# Mutating a minibinder against a Nostoc DUF5615 protein

The target is the DUF5615 domain-containing protein from Nostoc sp. PCC 7107.

Target sequence: MFWAYLELRLSRTGLSDEEQLAISTEQQRVFYTFNVSDFCQLHSLYIIEKRIHSGIVISTQDYSIGEQMRRVLKLMTTKSAENMENQLVFLSAYPEE

Starting binder: SPESIREVLKKFVKQVKKLVKKIKKEEKDPKKAKKKIKTIAASLLDLIEMFGIPVDDLLELLKEEGLDEIAKMLEELKKEEQ

Here is the predicted structure of the unmutated complex.
């Protein structure tokens, strides 16, 4: 069930952060991003306006690809897709096994 | 640190193996255990797409670690997406 739109931030079409989150939400997938500030603000706006999103994971480019993969697996096995609705989590809170 | 893709996948598959062992040990109902394992297989499909994981290498490593059931589930799920 989890899906990350990591490549949507890099889209050459110039999709806004809100458009990217809306697309992931329409697909019922979790949005995966390195953009802390913009998506924390967007998440707060969603909560205030009582809008729904399918979840946001904030990662860091400081993690190697292998570390990202292992932490995302930990996250996926710790939280259900239902539990990710309207949630923003930091990958740093999910250490590898 | 530049790890080879195979070394990255080996560490990842060992984590998957630990998870499967934990599920089988803690979940007495075989039907519930299989459902949880299928959820892991679906998560692997998402991870393949997210990170551009070479699928054939992942499948080979899963089978090497005795995770043939997950490898089969992953193949079936991947076929359904086409």
């Amino acid at each position: 069930m989890f899906w990350a739109y990591l490549e949507l931030r890099l889209s050459r079409t110039g999709l806004s952060d809100e458009e990217q989150l809306a697309i992931s939400t329409e697909q019922q997938r979790v949005f995966y991003t390195f953009n802390v500030s913009d998506f924390c603000q967007l998440h707060s706006l969603y909560i205030i306006e009582k809008r729904i999103h399918s979840g946001i994971v904030i990662s860091t480019q400081d993690y190697s690809i292998g570390e990202q993969m292992r932490r995302v697996l930990k996250l996926m096995t710790t939280k259900s897709a239902e539990n990710m609705e309207n949630q923003l989590v930091f990958l740093s809170a999910y250490p590898e096994e | 640190s530049p790890e080879s893709i195979r070394e990255v996948l080996k560490k990842f598959v060992k984590q998957v193996k630990k998870l499967v062992k934990k599920i089988k040990k803690e979940e007495k109902d075989p039907k519930k255990a299989k459902k949880k394992i299928k959820t892991i297989a679906a998560s692997l499909l998402d991870l393949i797409e997210m990170f551009g994981i070479p699928v054939d290498d992942l499948l080979e490593l899963l089978k090497e670690e005795g995770l043939d059931e997950i490898a089969k589930m992953l193949e079936e799920l991947k076929k359904e997406e086409q």

Every structure and outcome here comes from computation, and none has been measured by experiment.

1. Is the L47->F mutant predicted to bind more strongly or more weakly than the starting design, our first baseline? More weakly. In the binder's second helix, L47 rests against the target's V72, L73 and M76. Phenylalanine keeps V72 and reaches M69 but gives up the other two, and the binder shifts. The ring probably fits this hydrophobic patch poorly, and leucine stays.

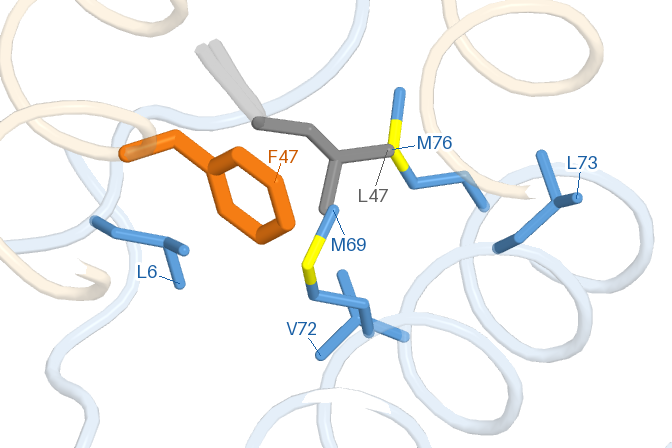
L47->F near target M69, V72, L73 and M76, with the old side chain gray, the new one orange and target residues blue. The close-ups each come from a single predicted structure, whose polar contacts are dashed; the text counts only contacts that most of the models share.

2. Suppose we introduce K11->L, L19->N, S43->T and L47->F together: what happens to binding? It is predicted to decrease. The binder shifts again, and its positions 11, 19 and 43 leave target R70, T77 and M76 respectively, the latter two meeting target F2 instead. L47->F is unfavorable alone, but the others may share the blame. None is kept.

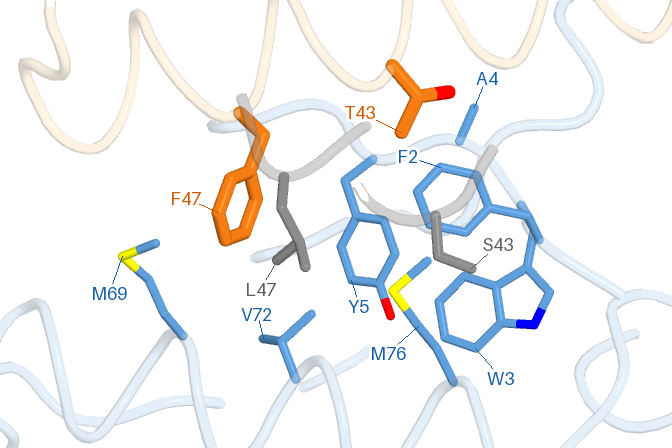
L47->F and S43->T, with target F2, W3, M69, V72 and M76.

3. Up, down or flat: where does G52->E send predicted binding? Up, so this mutant becomes the baseline. Neither glycine nor glutamate at this loop position holds a steady contact with the target, and binder M50 loses its packing against target A4. These contacts do not explain the gain.

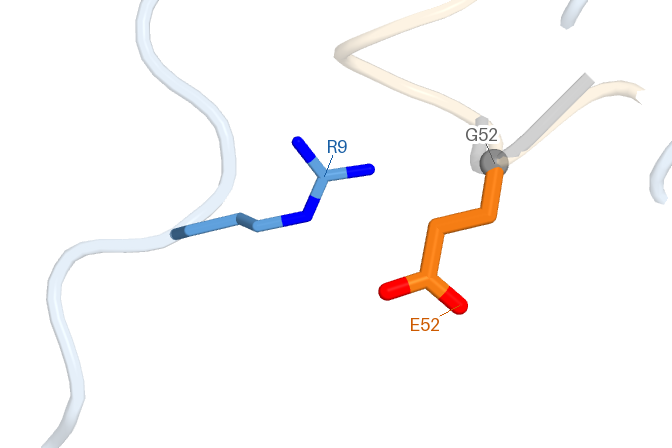
G52->E, with target R9.

4. Does M50->L make the binder stickier? No, it is modelled as about equally sticky. On the second helix, leucine trades methionine's contact with target V72 for A4, L6 and Y32, and binder F51 also reaches Y32. One set of hydrophobic contacts seems to substitute for another. The baseline keeps methionine.

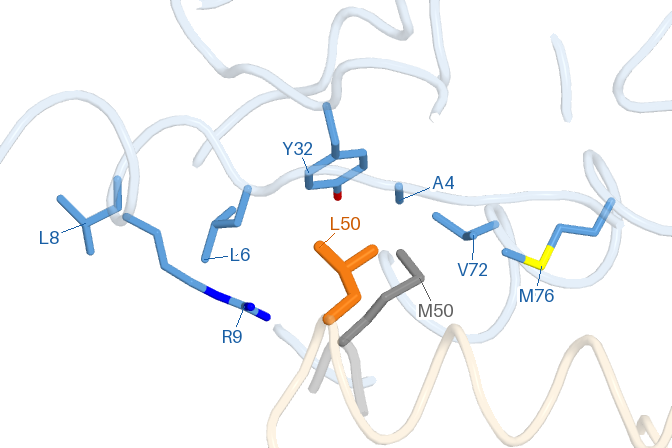
M50->L among target A4, L6, Y32 and V72.

5. If the baseline acquires I40->V, which way does binding move? Probably nowhere, as the prediction is flat. I40, in the second helix, only grazes target T77, and valine, one carbon smaller, has no lasting contact. That light touch appears dispensable, though with nothing gained, I40 remains.

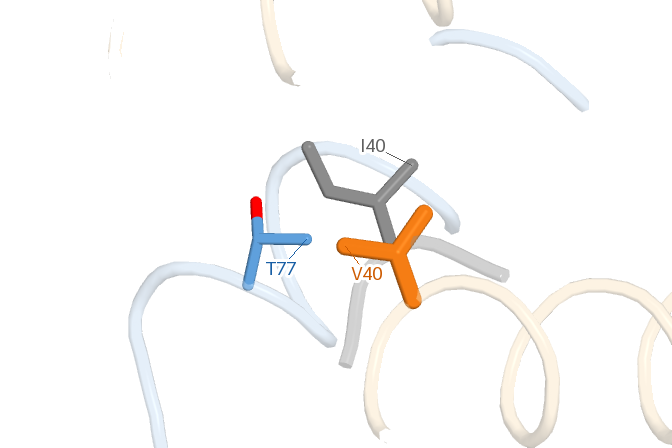
I40->V, with target T77.

6. Which better describes the L47->I mutant, stronger or weaker than the baseline? Stronger, by prediction, and the mutation is carried forward. Isoleucine keeps target V72, L73 and M76 while adding M69. Elsewhere, binder M50 regains target A4 and binder V8 loses target M69. Isoleucine is leucine's size but branches nearer the backbone, so shape is the likely advantage: it spans a patch that the bulkier phenylalanine covers only in part.

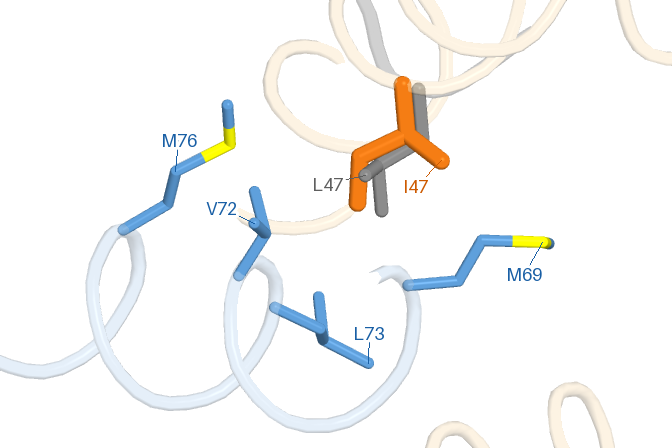
L47->I against target M69, V72, L73 and M76.

7. What happens to binding if we introduce S4->E? Predicted binding falls sharply. S4, in the binder's opening loop, has no regular partner, whereas glutamate touches target G66 and forms a salt bridge with R70. But the binder moves, and R70 loses its packing with binder K11 and F12 and its backbone hydrogen bond with binder Q15. The new charge pair seems to cost more than it brings, so serine stays.

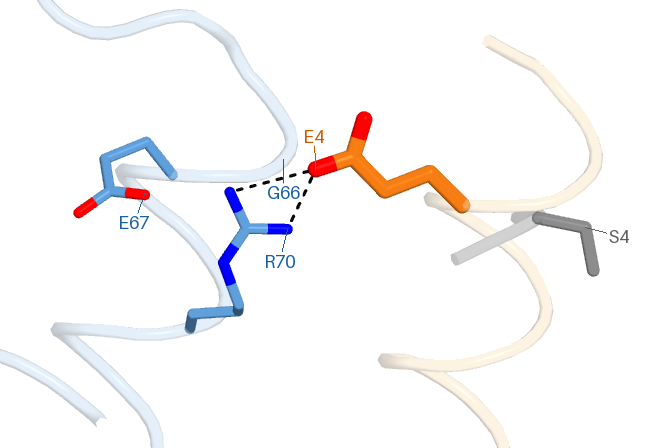
S4->E near target G66, E67 and R70, with the old binder laid onto the new pose.

8. Do L9->M, F12->A, L19->I and M50->P together send binding up, down or nowhere? Far down in the prediction, and all are discarded. This mutant cannot be placed on the target with confidence, so we have only the old contacts to reason from. Alanine removes the ring that lay against target M69, R70 and L73, while proline may distort the second helix where it met target A4, Y32 and V72. Neither suspect is tested alone.

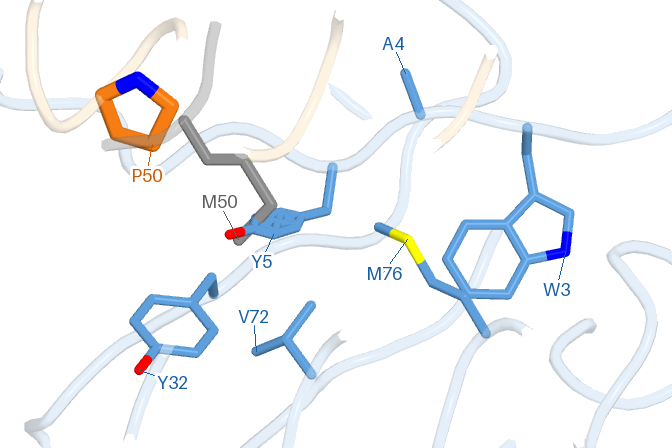
M50->P, with target A4, Y32 and V72.

9. Is the binder stickier with K11->E, L44->I, E49->K and M50->I? No, it is computed to be less sticky, and the baseline stands. Reversing the charge at binder position 49 removes a salt bridge to target R29. E11 only brushes target R70, where lysine packed, I44 loses a faint contact with target L73, and I50 exchanges target A4, Y32 and V72 for L6. The broken salt bridge is a plausible cause, but we cannot separate these effects.

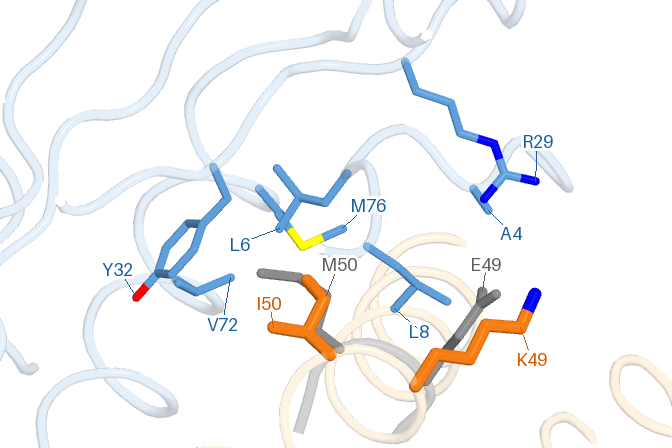
M50->I and E49->K, with target A4, L6, R29, Y32 and V72.

10. Imagine the baseline acquiring F12->Q, V16->Y, D46->M and M50->A: where does binding go? Steeply downward, the prediction says, so none is retained. No reliable bound arrangement emerges. Polar glutamine and small alanine presumably cannot replace the hydrophobic packing of binder F12 and M50. Yet position 16, formerly just touching target L73, and position 46, formerly against target F2 and M76, could also contribute.

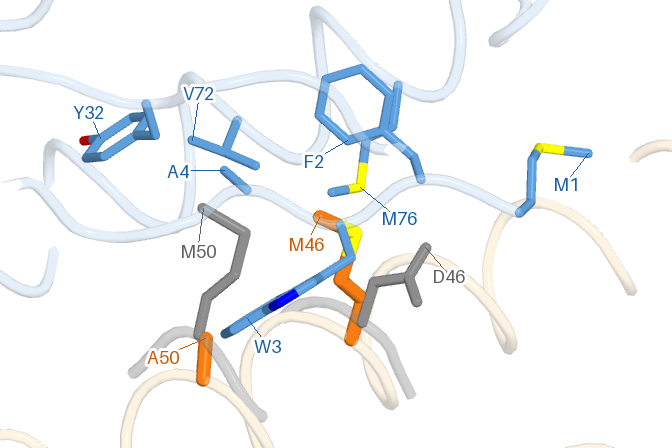
M50->A and D46->M near target F2, A4, Y32, V72 and M76, with the mutant laid onto the earlier design's pose.

11. Does L19->M give a stronger binder or a weaker one? Neither, as predicted binding is about equal. From the first helix, methionine keeps leucine's contacts with target L73 and E97 and adds T77. Meanwhile binder D46 and M50 let go of target F2 and A4 respectively, which may offset the addition. We continue with leucine.

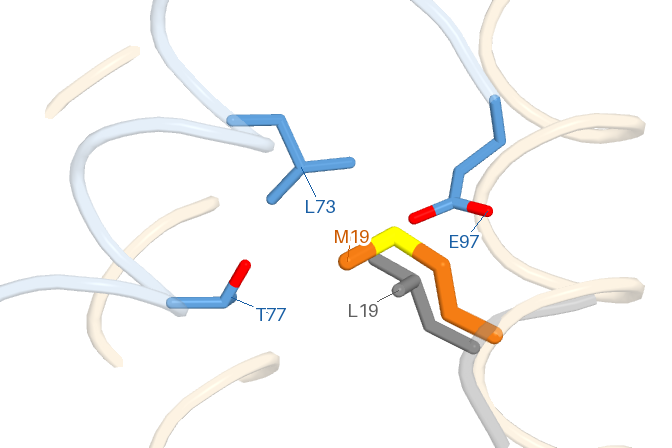
L19->M beside target L73, T77 and E97.

12. Say we introduce K22->R: what becomes of binding? It is expected to stay put. K22, in the first helix, makes no consistent contact. Arginine forms a salt bridge with target E97 but also approaches the target's positive K74, so attraction and repulsion may cancel. The mutation is not adopted.

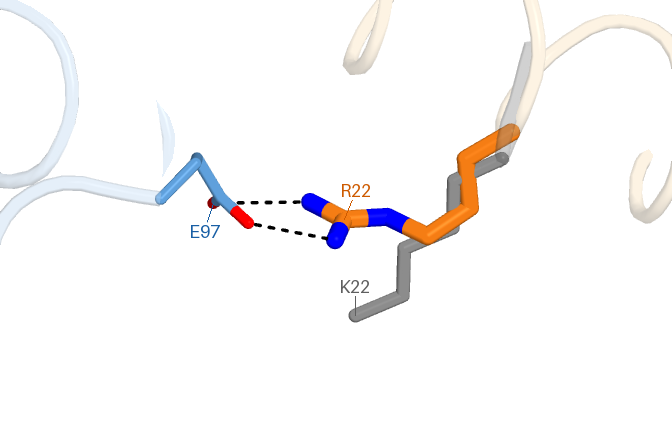
K22->R, with target E97.

13. Up, down or flat for V8->I, Q15->T, K35->A and S43->A together? Predicted binding goes up, and all four enter the baseline. T15 still lies against target R70, but lacks glutamine's hydrogen bond to that residue's backbone and its contacts with target L73 and E97. Binder K11 also loses R70. A43 meets target M76 as serine did, position 8 still only skims the target, and position 35 remains out of contact. Alanine may stabilize the second helix, but the contacts offer no clear explanation, and no single mutation can take the credit.

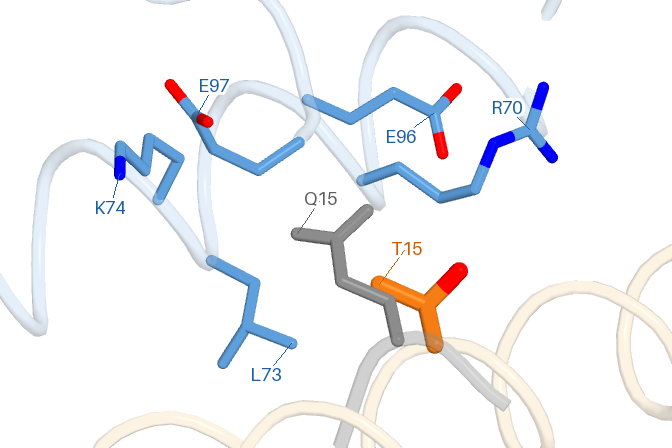
Q15->T, with target R70, L73 and E97.

14. Does A43->Y make this binder stickier? No, about equally sticky in the model, so alanine stays. Tyrosine keeps target M76, hydrogen-bonds to its backbone and reaches L73 and T77. In exchange, binder T15, L19 and D46 lose target R70, T77 and M76 respectively, although binder K11 regains R70. There seems to be room for a ring, but at its neighbors' expense.

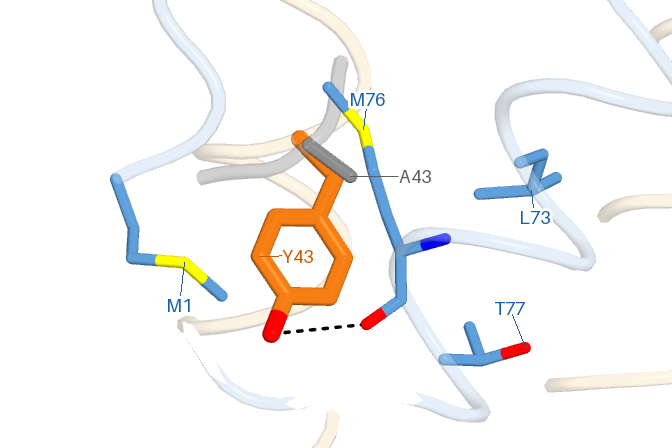
A43->Y beside target L73, M76 and T77.

15. Were the baseline to acquire I40->S, which way would binding move? Downward, by prediction, so isoleucine is kept. Serine loses light contacts with target L73 and T77, and the binder shifts, drawing its F12 and T15 off target R70. Since valine is tolerated here without steady target contact, a hydrophobic side chain may matter mainly for supporting the binder's own structure.

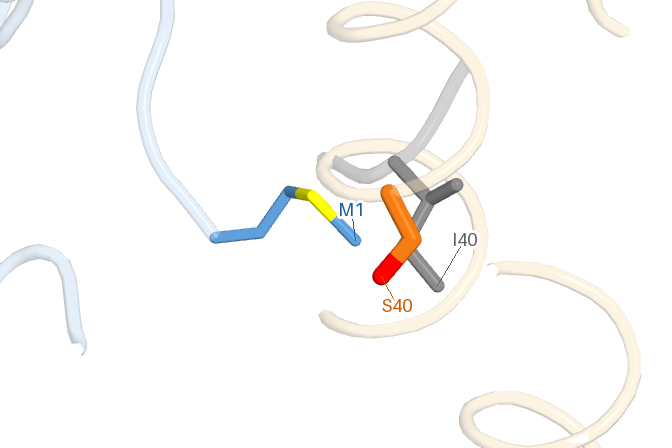
I40->S and target M1, with the old binder laid onto the new pose.

16. Is a mutant carrying L45->I, I47->M, F51->L and E81->M stronger or weaker than the baseline? It is predicted to be much weaker, and is set aside. M47 no longer reaches target M76, and L51 keeps target M69 but loses the ring's contacts with Q68 and V72. Binder positions 45 and 81 have little or no contact before or after. Thinner packing at 47 and 51 is the likeliest cause, though neither mutation is isolated.

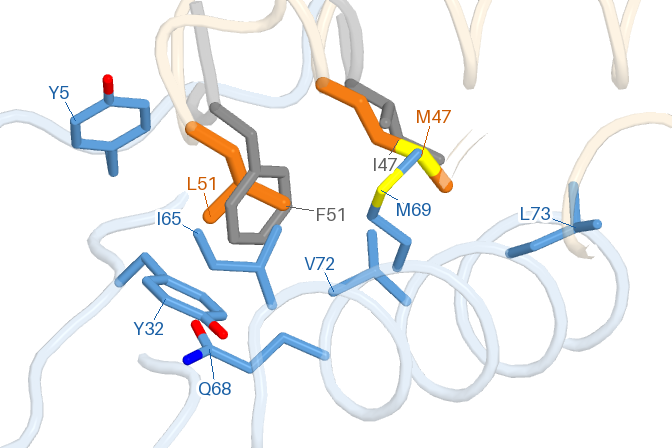
F51->L and I47->M, with target Q68, M69, V72 and L73.

The best design is mutant 13, which carries V8->I, Q15->T, K35->A, S43->A, L47->I and G52->E. Its interface is modelled with confidence, and it is predicted to bind far better than the start.

Final binder: SPESIREILKKFVKTVKKLVKKIKKEEKDPKKAKAKIKTIAAALLDIIEMFEIPVDDLLELLKEEGLDEIAKMLEELKKEEQ

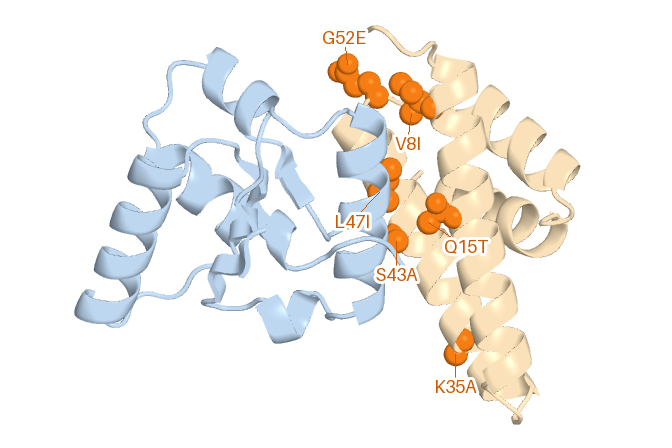
The final complex, with the target pale blue, the binder pale orange and side chains that differ from the start as orange spheres.

So what does this target want from a binder? The predictions favor well-fitted hydrophobic cover for its M69, V72, L73 and M76. Isoleucine at binder position 47 has the most direct support. The rings of F12 and F51 also appear valuable, though they are replaced only alongside other mutations. Methionine or leucine serves at 19 and 50, alanine or tyrosine at 43, and isoleucine or valine at 40.

Around that patch, the favored design places acidic side chains: E49 pairs with target R29, D46 hydrogen-bonds to the backbone of target W3, and E52 pairs with target R9 in the final model, although that bridge is not steady when the mutation first appears.

The predictions argue against phenylalanine at binder position 47, serine at 40, glutamate at 4, and combinations that strip packing from 12, 50 or 51. An added contact does not by itself promise better predicted binding, especially when it pulls the binder away from those it already has.